Side-chain substitutions in a nanobody designed against a RelE/StbE toxin

The target is a bacterial addiction module toxin of the RelE/StbE family.

Target sequence: MSFALVTTQHFERRARKFLRKHPDLRQALRDTLDGLCRDPFQPKLKLHPLSGNLGGVQAVSVTYSYRVTLLVRVTEQEIVLLDIGTHDEVYR

Starting nanobody sequence: QLQLVESGGGLVQAGGSMRLSCAASRNFDFVSMGWHRQAPGKQRELVAKIISSGTIYADSVKGRFTISRDNTKNTVYLQMNSLKVEDTAVYYCAALDFDDIKTYWGQGTQVTVSS

Predicted starting complex, target first:
Amino acid sequence: MSFALVTTQHFERRARKFLRKHPDLRQALRDTLDGLCRDPFQPKLKLHPLSGNLGGVQAVSVTYSYRVTLLVRVTEQEIVLLDIGTHDEVYR
Amino acid sequence: QLQLVESGGGLVQAGGSMRLSCAASRNFDFVSMGWHRQAPGKQRELVAKIISSGTIYADSVKGRFTISRDNTKNTVYLQMNSLKVEDTAVYYCAALDFDDIKTYWGQGTQVTVSS
């Protein structure tokens, strides 16, 4: 099952800043986005809901330290990209 | 800023073929590039896309539609064969540009399949 990725203005700003701050993680982020396009449910991505029941917001791992947050919209076959950062940055 | 320009739409009889083109205004490093469509009264849906690991097709178009890329022209094509009335929609080119982490959309091109 595949989904279209939709960016938000917030995600765009955060991801650009992330790549400026972590140029060595460019390939990791690309692999994460490619994987979300192909199958967001694959075990490698570690898709999971955020604690505290934030209206269905979920996260996938970019690396051990970094996450992308998103909404999976099954009816629309879309993934809305929300934020990227460390656990503390995205769970606030 | 990236611009995507679709061409090739129009009217075709059921069973016919049509080729859509989407030209990008510059070379870019994309996560995905491909086609969506929206029929009247329906939600926009994925048709086909190219990602780094291959091509992806909606089940409703597998075996009939083929997406391809010409890297020398920054252009993606959708070859549509065995067209059905149900394929009638506005077809949109879309790309997620990895260079600026943004999804871009074309203006859309109408495809009408008459019986």
């Amino acid at each position: 099952m595949s989904f279209a990725l939709v960016t938000t203005q917030h995600f765009e700003r955060r991801a650009r800043k992330f790549l400026r701050k972590h140029p060595d993680l460019r390939q990791a982020l690309r692999d994460t986005l490619d994987g979300l396009c192909r199958d967001p449910f694959q075990p490698k991505l570690k898709l999971h809901p955020l604690s505290g029941n934030l209206g269905g917001v979920q996260a996938v791992s970019v690396t051990y330290s970094y996450r992308v947050t998103l909404l999976v919209r099954v009816t629309e076959q879309e993934i809305v990209l929300l934020d990227i950062g460390t656990h503390d940055e995205v769970y606030r | 800023q990236l611009q995507l320009v679709e061409s090739g739409g129009g009217l075709v009889q059921a069973g016919g073929s049509m080729r859509l083109s989407c030209a990008a205004s510059r070379n870019f490093d994309f996560v995905s590039m491909g086609w969506h469509r929206q029929a009247p009264g329906k939600q926009r849906e994925l048709v086909a896309k190219i990602i780094s690991s291959g091509t992806i097709y909606a089940d409703s178009v597998k075996g009939r539609f083929t997406i391809s890329r010409d890297n020398t022209k920054n252009t993606v094509y959708l070859q549509m064969n065995s067209l059905k009335v149900e394929d009638t929609a506005v077809y949109y080119c879309a790309a997620l540009d990895f260079d600026d982490i943004k999804t871009y959309w074309g203006q859309g091109t109408q495809v009408t399949v008459s019986s």

All structures and binding changes here are predictions from a computational model, not measurements.

The first variant makes the substitutions D29N+I101Q in the starting binder, our initial working design. There, D29 forms a salt bridge with target R30, and I101 rests against target F11, A15 and L19. Compared with the working design, the pair produces much looser predicted binding. The variant cannot be placed reliably on the target. Losing a charge pair and putting an amide on a hydrophobic patch could both hurt, but their effects cannot be separated here.

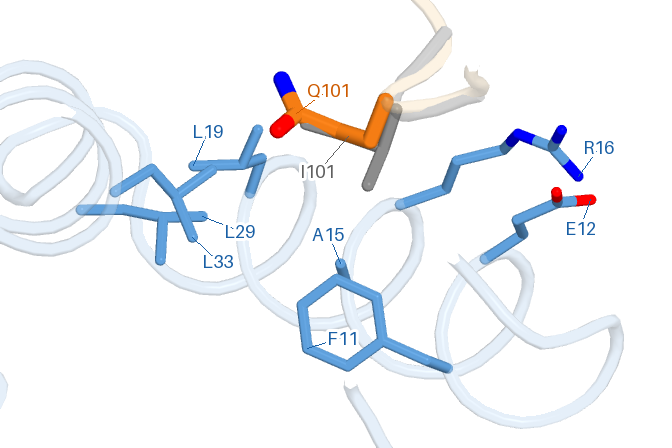
I101Q laid onto the earlier design's pose, with the old side chain gray, the new one orange and target residues, including F11, A15 and L19, blue. In every panel, a dashed line is a polar contact in that particular model; the text counts only contacts that most of the models share.

I101R changes only the binder isoleucine that meets target F11, A15 and L19. Under this variant, interaction with the target is expected to be strongly disfavoured. No dependable pose emerges, probably because arginine is long and charged, and these nonpolar residues cannot replace the water it would have to shed.

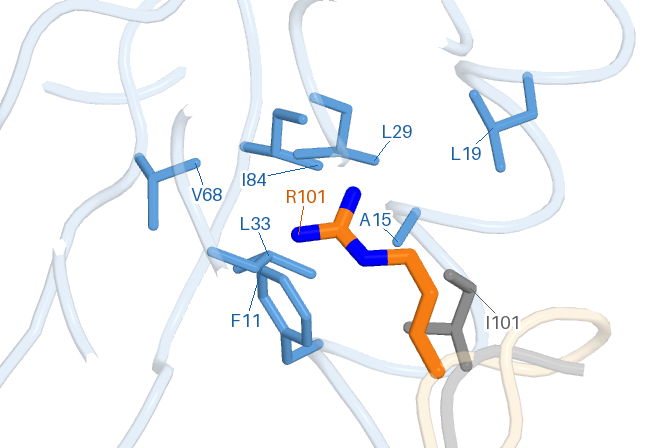
I101R laid onto the earlier design's pose, near target F11, A15 and L19.

L96T replaces a leucine in the binder's CDR3 loop that lies against L5, on a target strand. Modelled in complex with the target, this variant is seemingly a weaker binder. Threonine only grazes L5, and a backbone hydrogen bond from binder T103 to target T7 disappears. The longer leucine may help seat the loop along the strand.

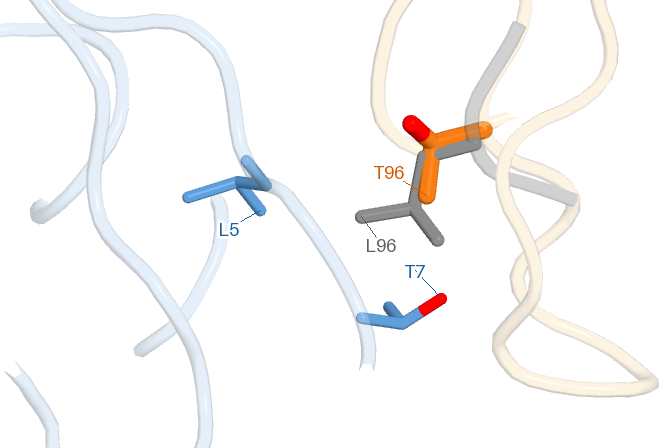
L96T beside target L5 and T7.

I101N puts a short amide in place of the binder isoleucine on the helical patch of target F11, A15 and L19. With this modification, predicted affinity falls steeply. The model gives no trustworthy arrangement of the complex. Since asparagine is no bulkier than isoleucine, polarity is a likelier cause than crowding.

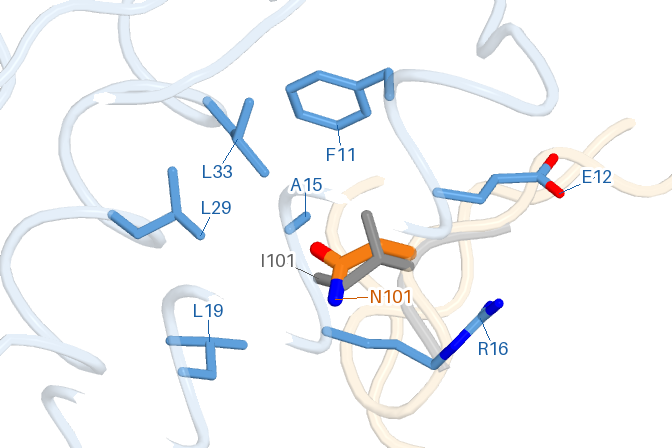
I101N among target residues including F11, A15 and L19.

F98L removes a CDR3 aromatic ring that lies across R26, L29, R30 and L33 of a target helix. The predicted interaction is essentially unaffected, and the working design keeps F98. Leucine reaches only R26 and R30, while binder K49 gains contact with target C37, and binder I51 and S53 with target D34. Those gains may offset the smaller footprint.

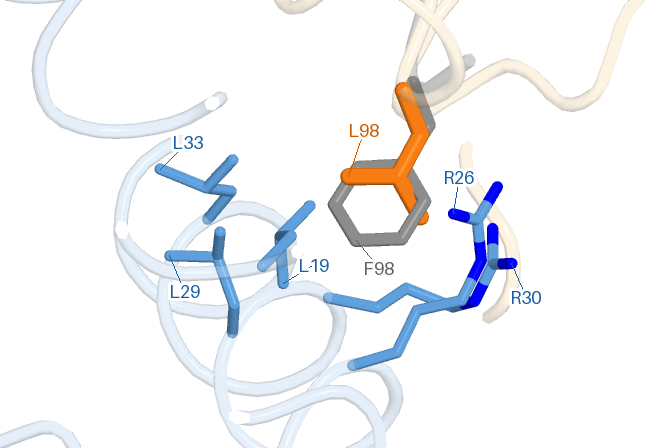
F98L with target L19, R26, L29, R30 and L33.

D29Y exchanges the binder's CDR1 aspartate, the salt-bridge partner of target R30, for tyrosine. The computed verdict is that binding worsens. Tyrosine lies against R30 and hydrogen-bonds to it, but a neutral side chain apparently cannot make up for the attraction between opposite charges.

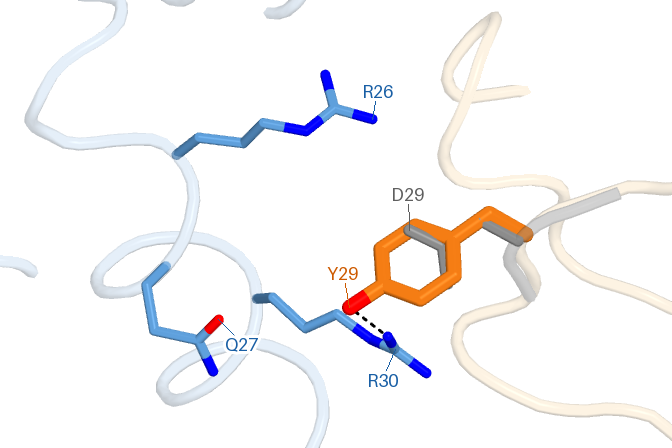
D29Y near target R26, Q27 and R30.

I101V trims one carbon from the binder side chain touching target F11, A15 and L19. Compared with the working design, it produces tighter predicted binding and is carried forward. Valine keeps F11 and A15 but no longer reaches L19. The contacts alone do not explain the gain, though a smaller, still nonpolar residue may sit more comfortably.

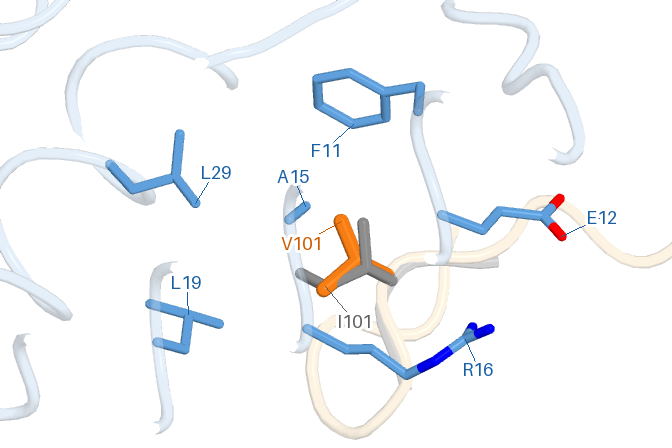
I101V facing target residues including F11, A15 and L19.

D100G+K102V alters both neighbours of the new valine. Binder D100 makes a backbone hydrogen bond to target R16, and binder K102 leans on target E12. Under this variant, interaction is predicted to be heavily disfavoured. Glycine scarcely reaches E12 or R16, while V102 still contacts E12. A more flexible loop, or the loss of complementary charges near R16 and E12, could be responsible; neither substitution is tested alone.

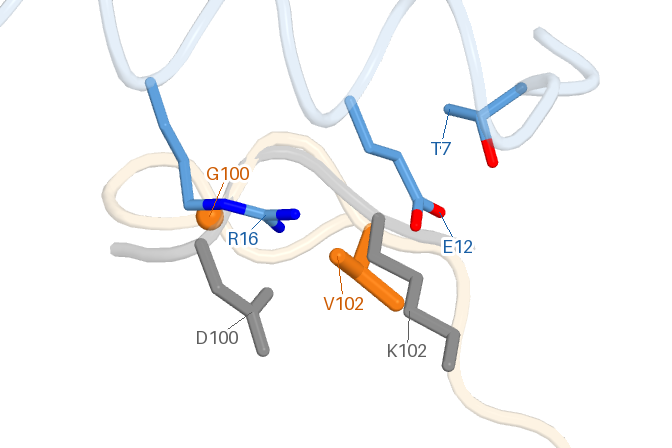
D100G+K102V with target T7, E12 and R16.

F98D puts an acid in place of the binder's ring, which in the working design now touches target L19 as well as R26, L29, R30 and L33. As modelled, the variant seems a far weaker binder. Its placement on the target is uncertain. The nearby arginines might suggest that an acid would fit, but the ring probably uses their hydrocarbon stems, together with the leucines, as a nonpolar surface.

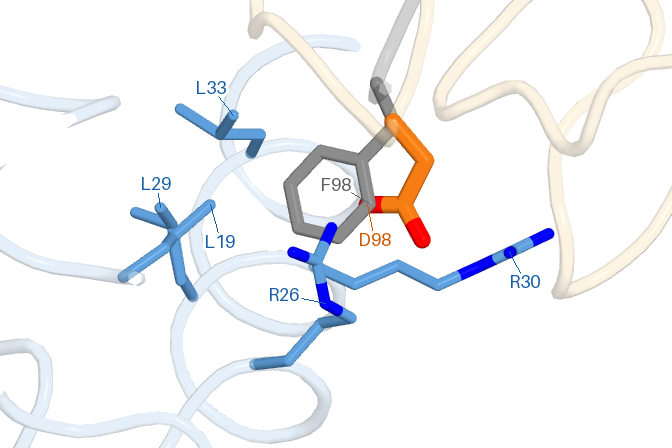
F98D amid target L19, R26, L29, R30 and L33.

F98E swaps the same binder ring, set among the target's leucines and arginines, for a longer acid. With this change, computed affinity drops sharply. Again there is no reliable pose to inspect. Extra reach presumably does little to reduce the cost of burying a charge beside leucines.

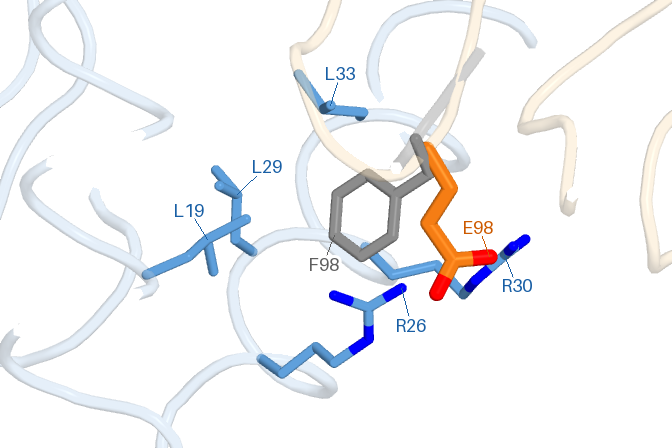
F98E laid onto the earlier design's pose, with target L19, R26, L29, R30 and L33.

S53M+F98Y replaces a CDR2 serine that hydrogen-bonds to target D34 and R38, and adds a hydroxyl to the binder ring touching target L19, R26, L29, R30 and L33. The predicted interaction suffers greatly. Methionine merely rests on R38. Tyrosine hydrogen-bonds to the backbone of R26 and R30 but leaves L19 and L29. Binder L96 and T103 gain contacts with target T7, while binder K49 and T103 lose bonds to the backbone of target F3 and L5, respectively. Either the missing serine bonds or a displaced ring might account for the result.

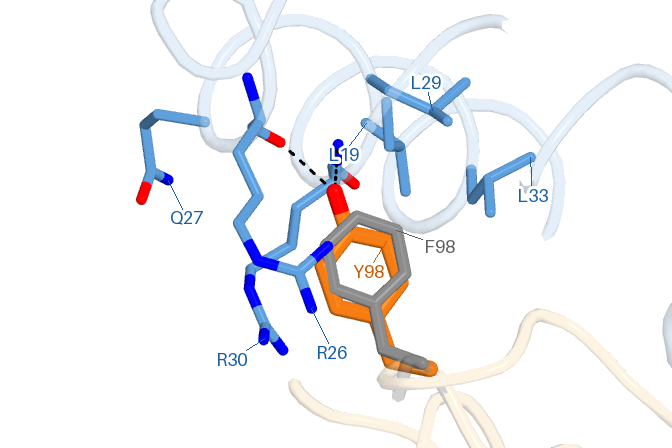
F98Y alongside target residues including L19, R26, L29, R30 and L33.

V31G removes the binder's CDR1 side chain that sits against target L33. The model's verdict is worsened binding. Glycine only brushes target R30 and D34, and although some contacts appear elsewhere, binder L96 loses target L5. The likely cost is lost hydrophobic packing, perhaps compounded by a floppier loop.

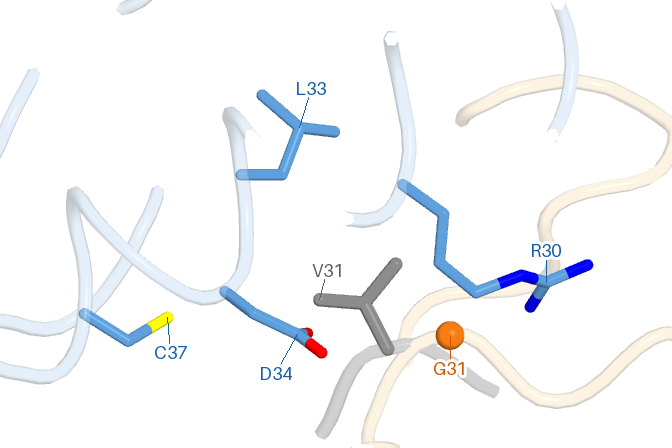
V31G near target R30, L33, D34 and C37.

D29W replaces the binder aspartate that, in the current working design, forms salt bridges with both target R26 and R30. Relative to that design, it produces far looser computed binding. Tryptophan lies against R30 without any charge pairing. As with tyrosine, aromatic surface seems a poor trade for a negative charge here.

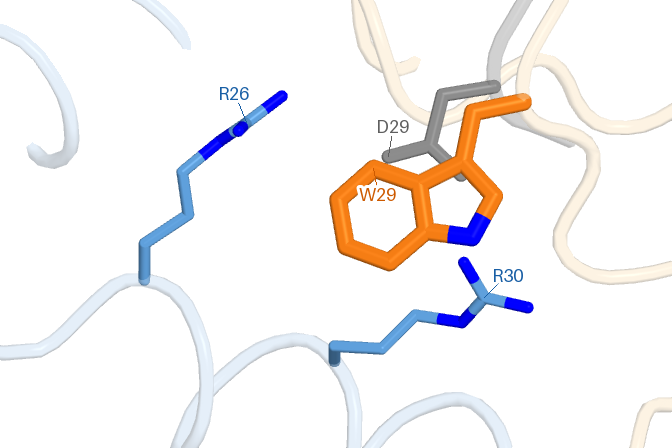
D29W beside target R26 and R30.

V31T keeps the branched shape of the binder valine touching target L33 but turns one methyl into a hydroxyl. Under this variant, interaction is expected to be disfavoured. Threonine makes only marginal contact with L33, though binder I56 gains target C37 and binder T103 adds a bond to target T7. Together with the glycine result, this suggests that the position needs both some bulk and a nonpolar surface.

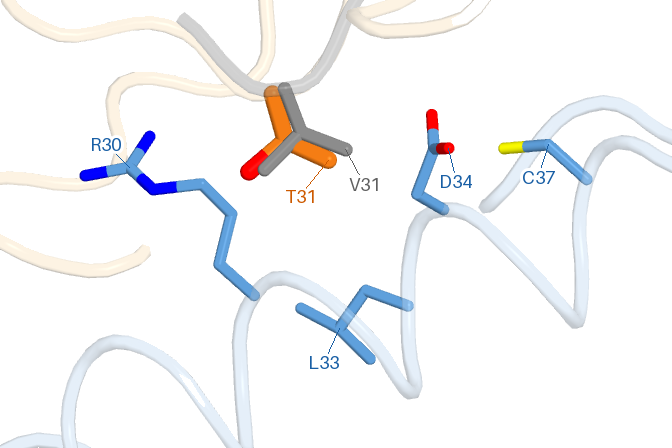
V31T with target R30, L33, D34 and C37.

F98Q puts a neutral amide where the binder's ring meets target L19, R26, L29, R30 and L33. In the modelled complex, the variant appears a much weaker binder. Glutamine touches and hydrogen-bonds to R30 alone. The salt bridge from binder D29 to R30 is lost, as is the bond from binder D100 to target R16. Even without a charge, a polar residue seems unable to anchor this region.

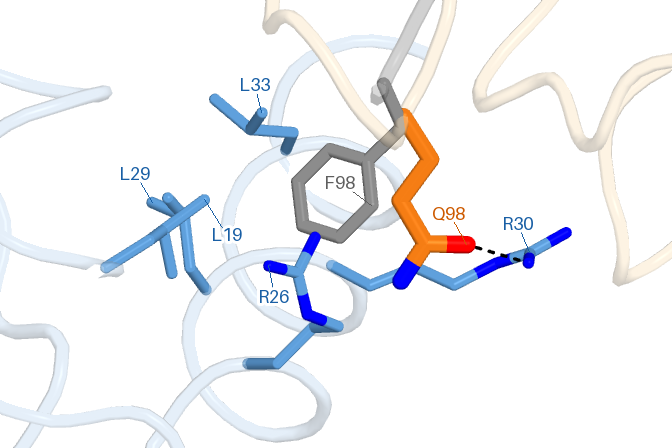
F98Q among target L19, R26, L29, R30 and L33.

F98W enlarges the binder ring lying on those same target leucines and arginines. With this substitution, predicted affinity rises, and W98 joins V101 in the working design. Tryptophan touches the same residues as phenylalanine. Binder V31 gains target R30 and binder K49 bonds to the backbone of target C37, while binder D99 loses its salt bridge to target R26. The broader ring plausibly fills the site more completely.

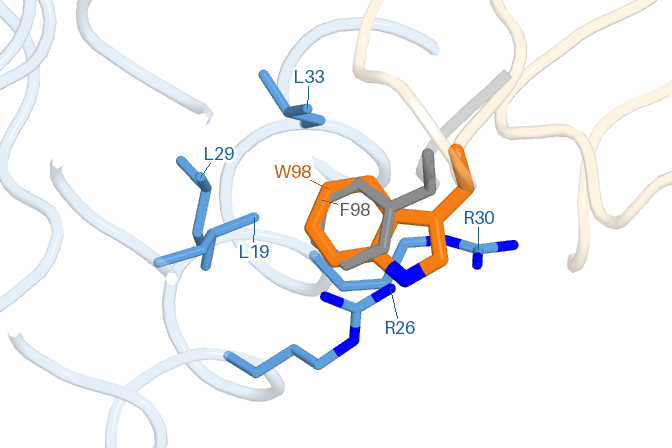
F98W amid target L19, R26, L29, R30 and L33.

S32F+I56H changes a CDR1 serine that hardly reaches target C37 and a CDR2 isoleucine resting on target S2. The modelled interaction benefits, and both substitutions enter the working design. Phenylalanine spreads over target A4, L5 and C37, while histidine stays on S2. In the binder's framework, H36 gains a hydrogen bond to target E78, and L46 shifts from target S2 to F3. Covering more nonpolar surface is a reasonable explanation, but neither substitution can be credited separately.

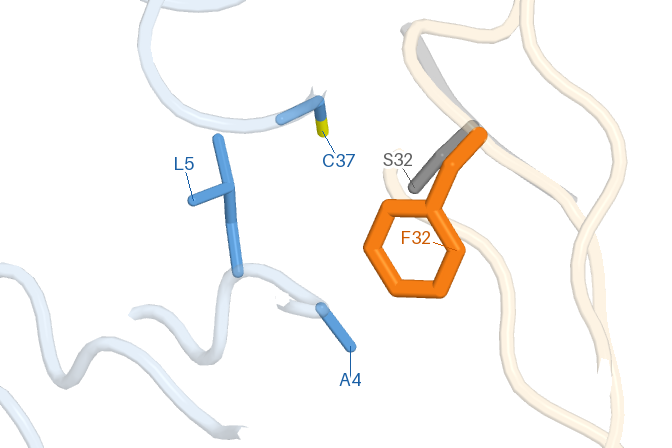
S32F beside target A4, L5 and C37.

W98Q replaces the binder tryptophan, now lying on target R26, L29, R30 and L33. The predicted verdict is greatly worsened binding, so W98 stays. Glutamine bonds to the backbone of R26 and touches R30, but misses both leucines. Contacts elsewhere shift both ways: binder D99 regains target R26, for example, while binder H36 loses its bond to target E78. Once more, polar contacts appear unable to replace hydrophobic packing at this position.

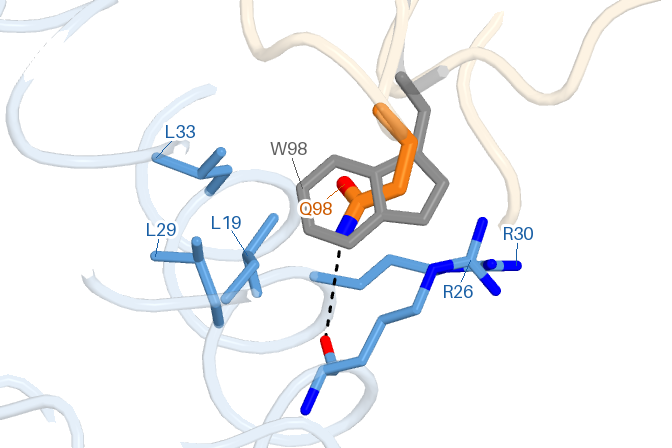
W98Q with target L19, R26, L29, R30 and L33.

The best design of the series carries S32F+I56H+F98W+I101V. It is predicted to bind far better than the start, and its interface is modelled with confidence.

Final nanobody sequence: QLQLVESGGGLVQAGGSMRLSCAASRNFDFVFMGWHRQAPGKQRELVAKIISSGTHYADSVKGRFTISRDNTKNTVYLQMNSLKVEDTAVYYCAALDWDDVKTYWGQGTQVTVSS

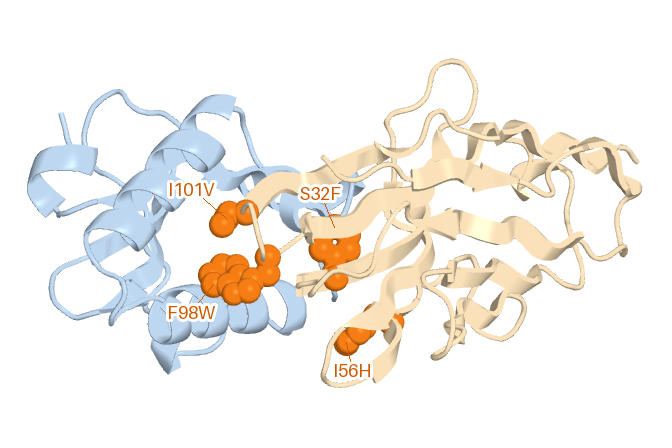
The whole final complex, with the target pale blue, the binder pale orange and the side chains that differ from the start as orange spheres.

Against this target, the predictions favour hydrophobic side chains sized to their sites. Binder position 98 does best with tryptophan across target R26, L29, R30 and L33, with phenylalanine and leucine both serviceable. Position 101 prefers a compact valine by target A15, while valine at 31 and leucine at 96 cover target L33 and L5, respectively. Binder F32, over target A4, L5 and C37, is favoured in combination with binder H56.

Around this core, the predictions favour keeping an acid at binder position 29 opposite target R30, and retaining the binder's D100 and K102 pair by target R16 and E12. The best model also has hydrogen bonds from binder K49 and T103 to the target backbone, and a salt bridge from binder R44 to target E78, although no variant tests these directly. The changes to avoid are charged or amide side chains at 98 and 101, small or polar replacements at 31 and 96, aromatics at 29, and the combination S53M+F98Y.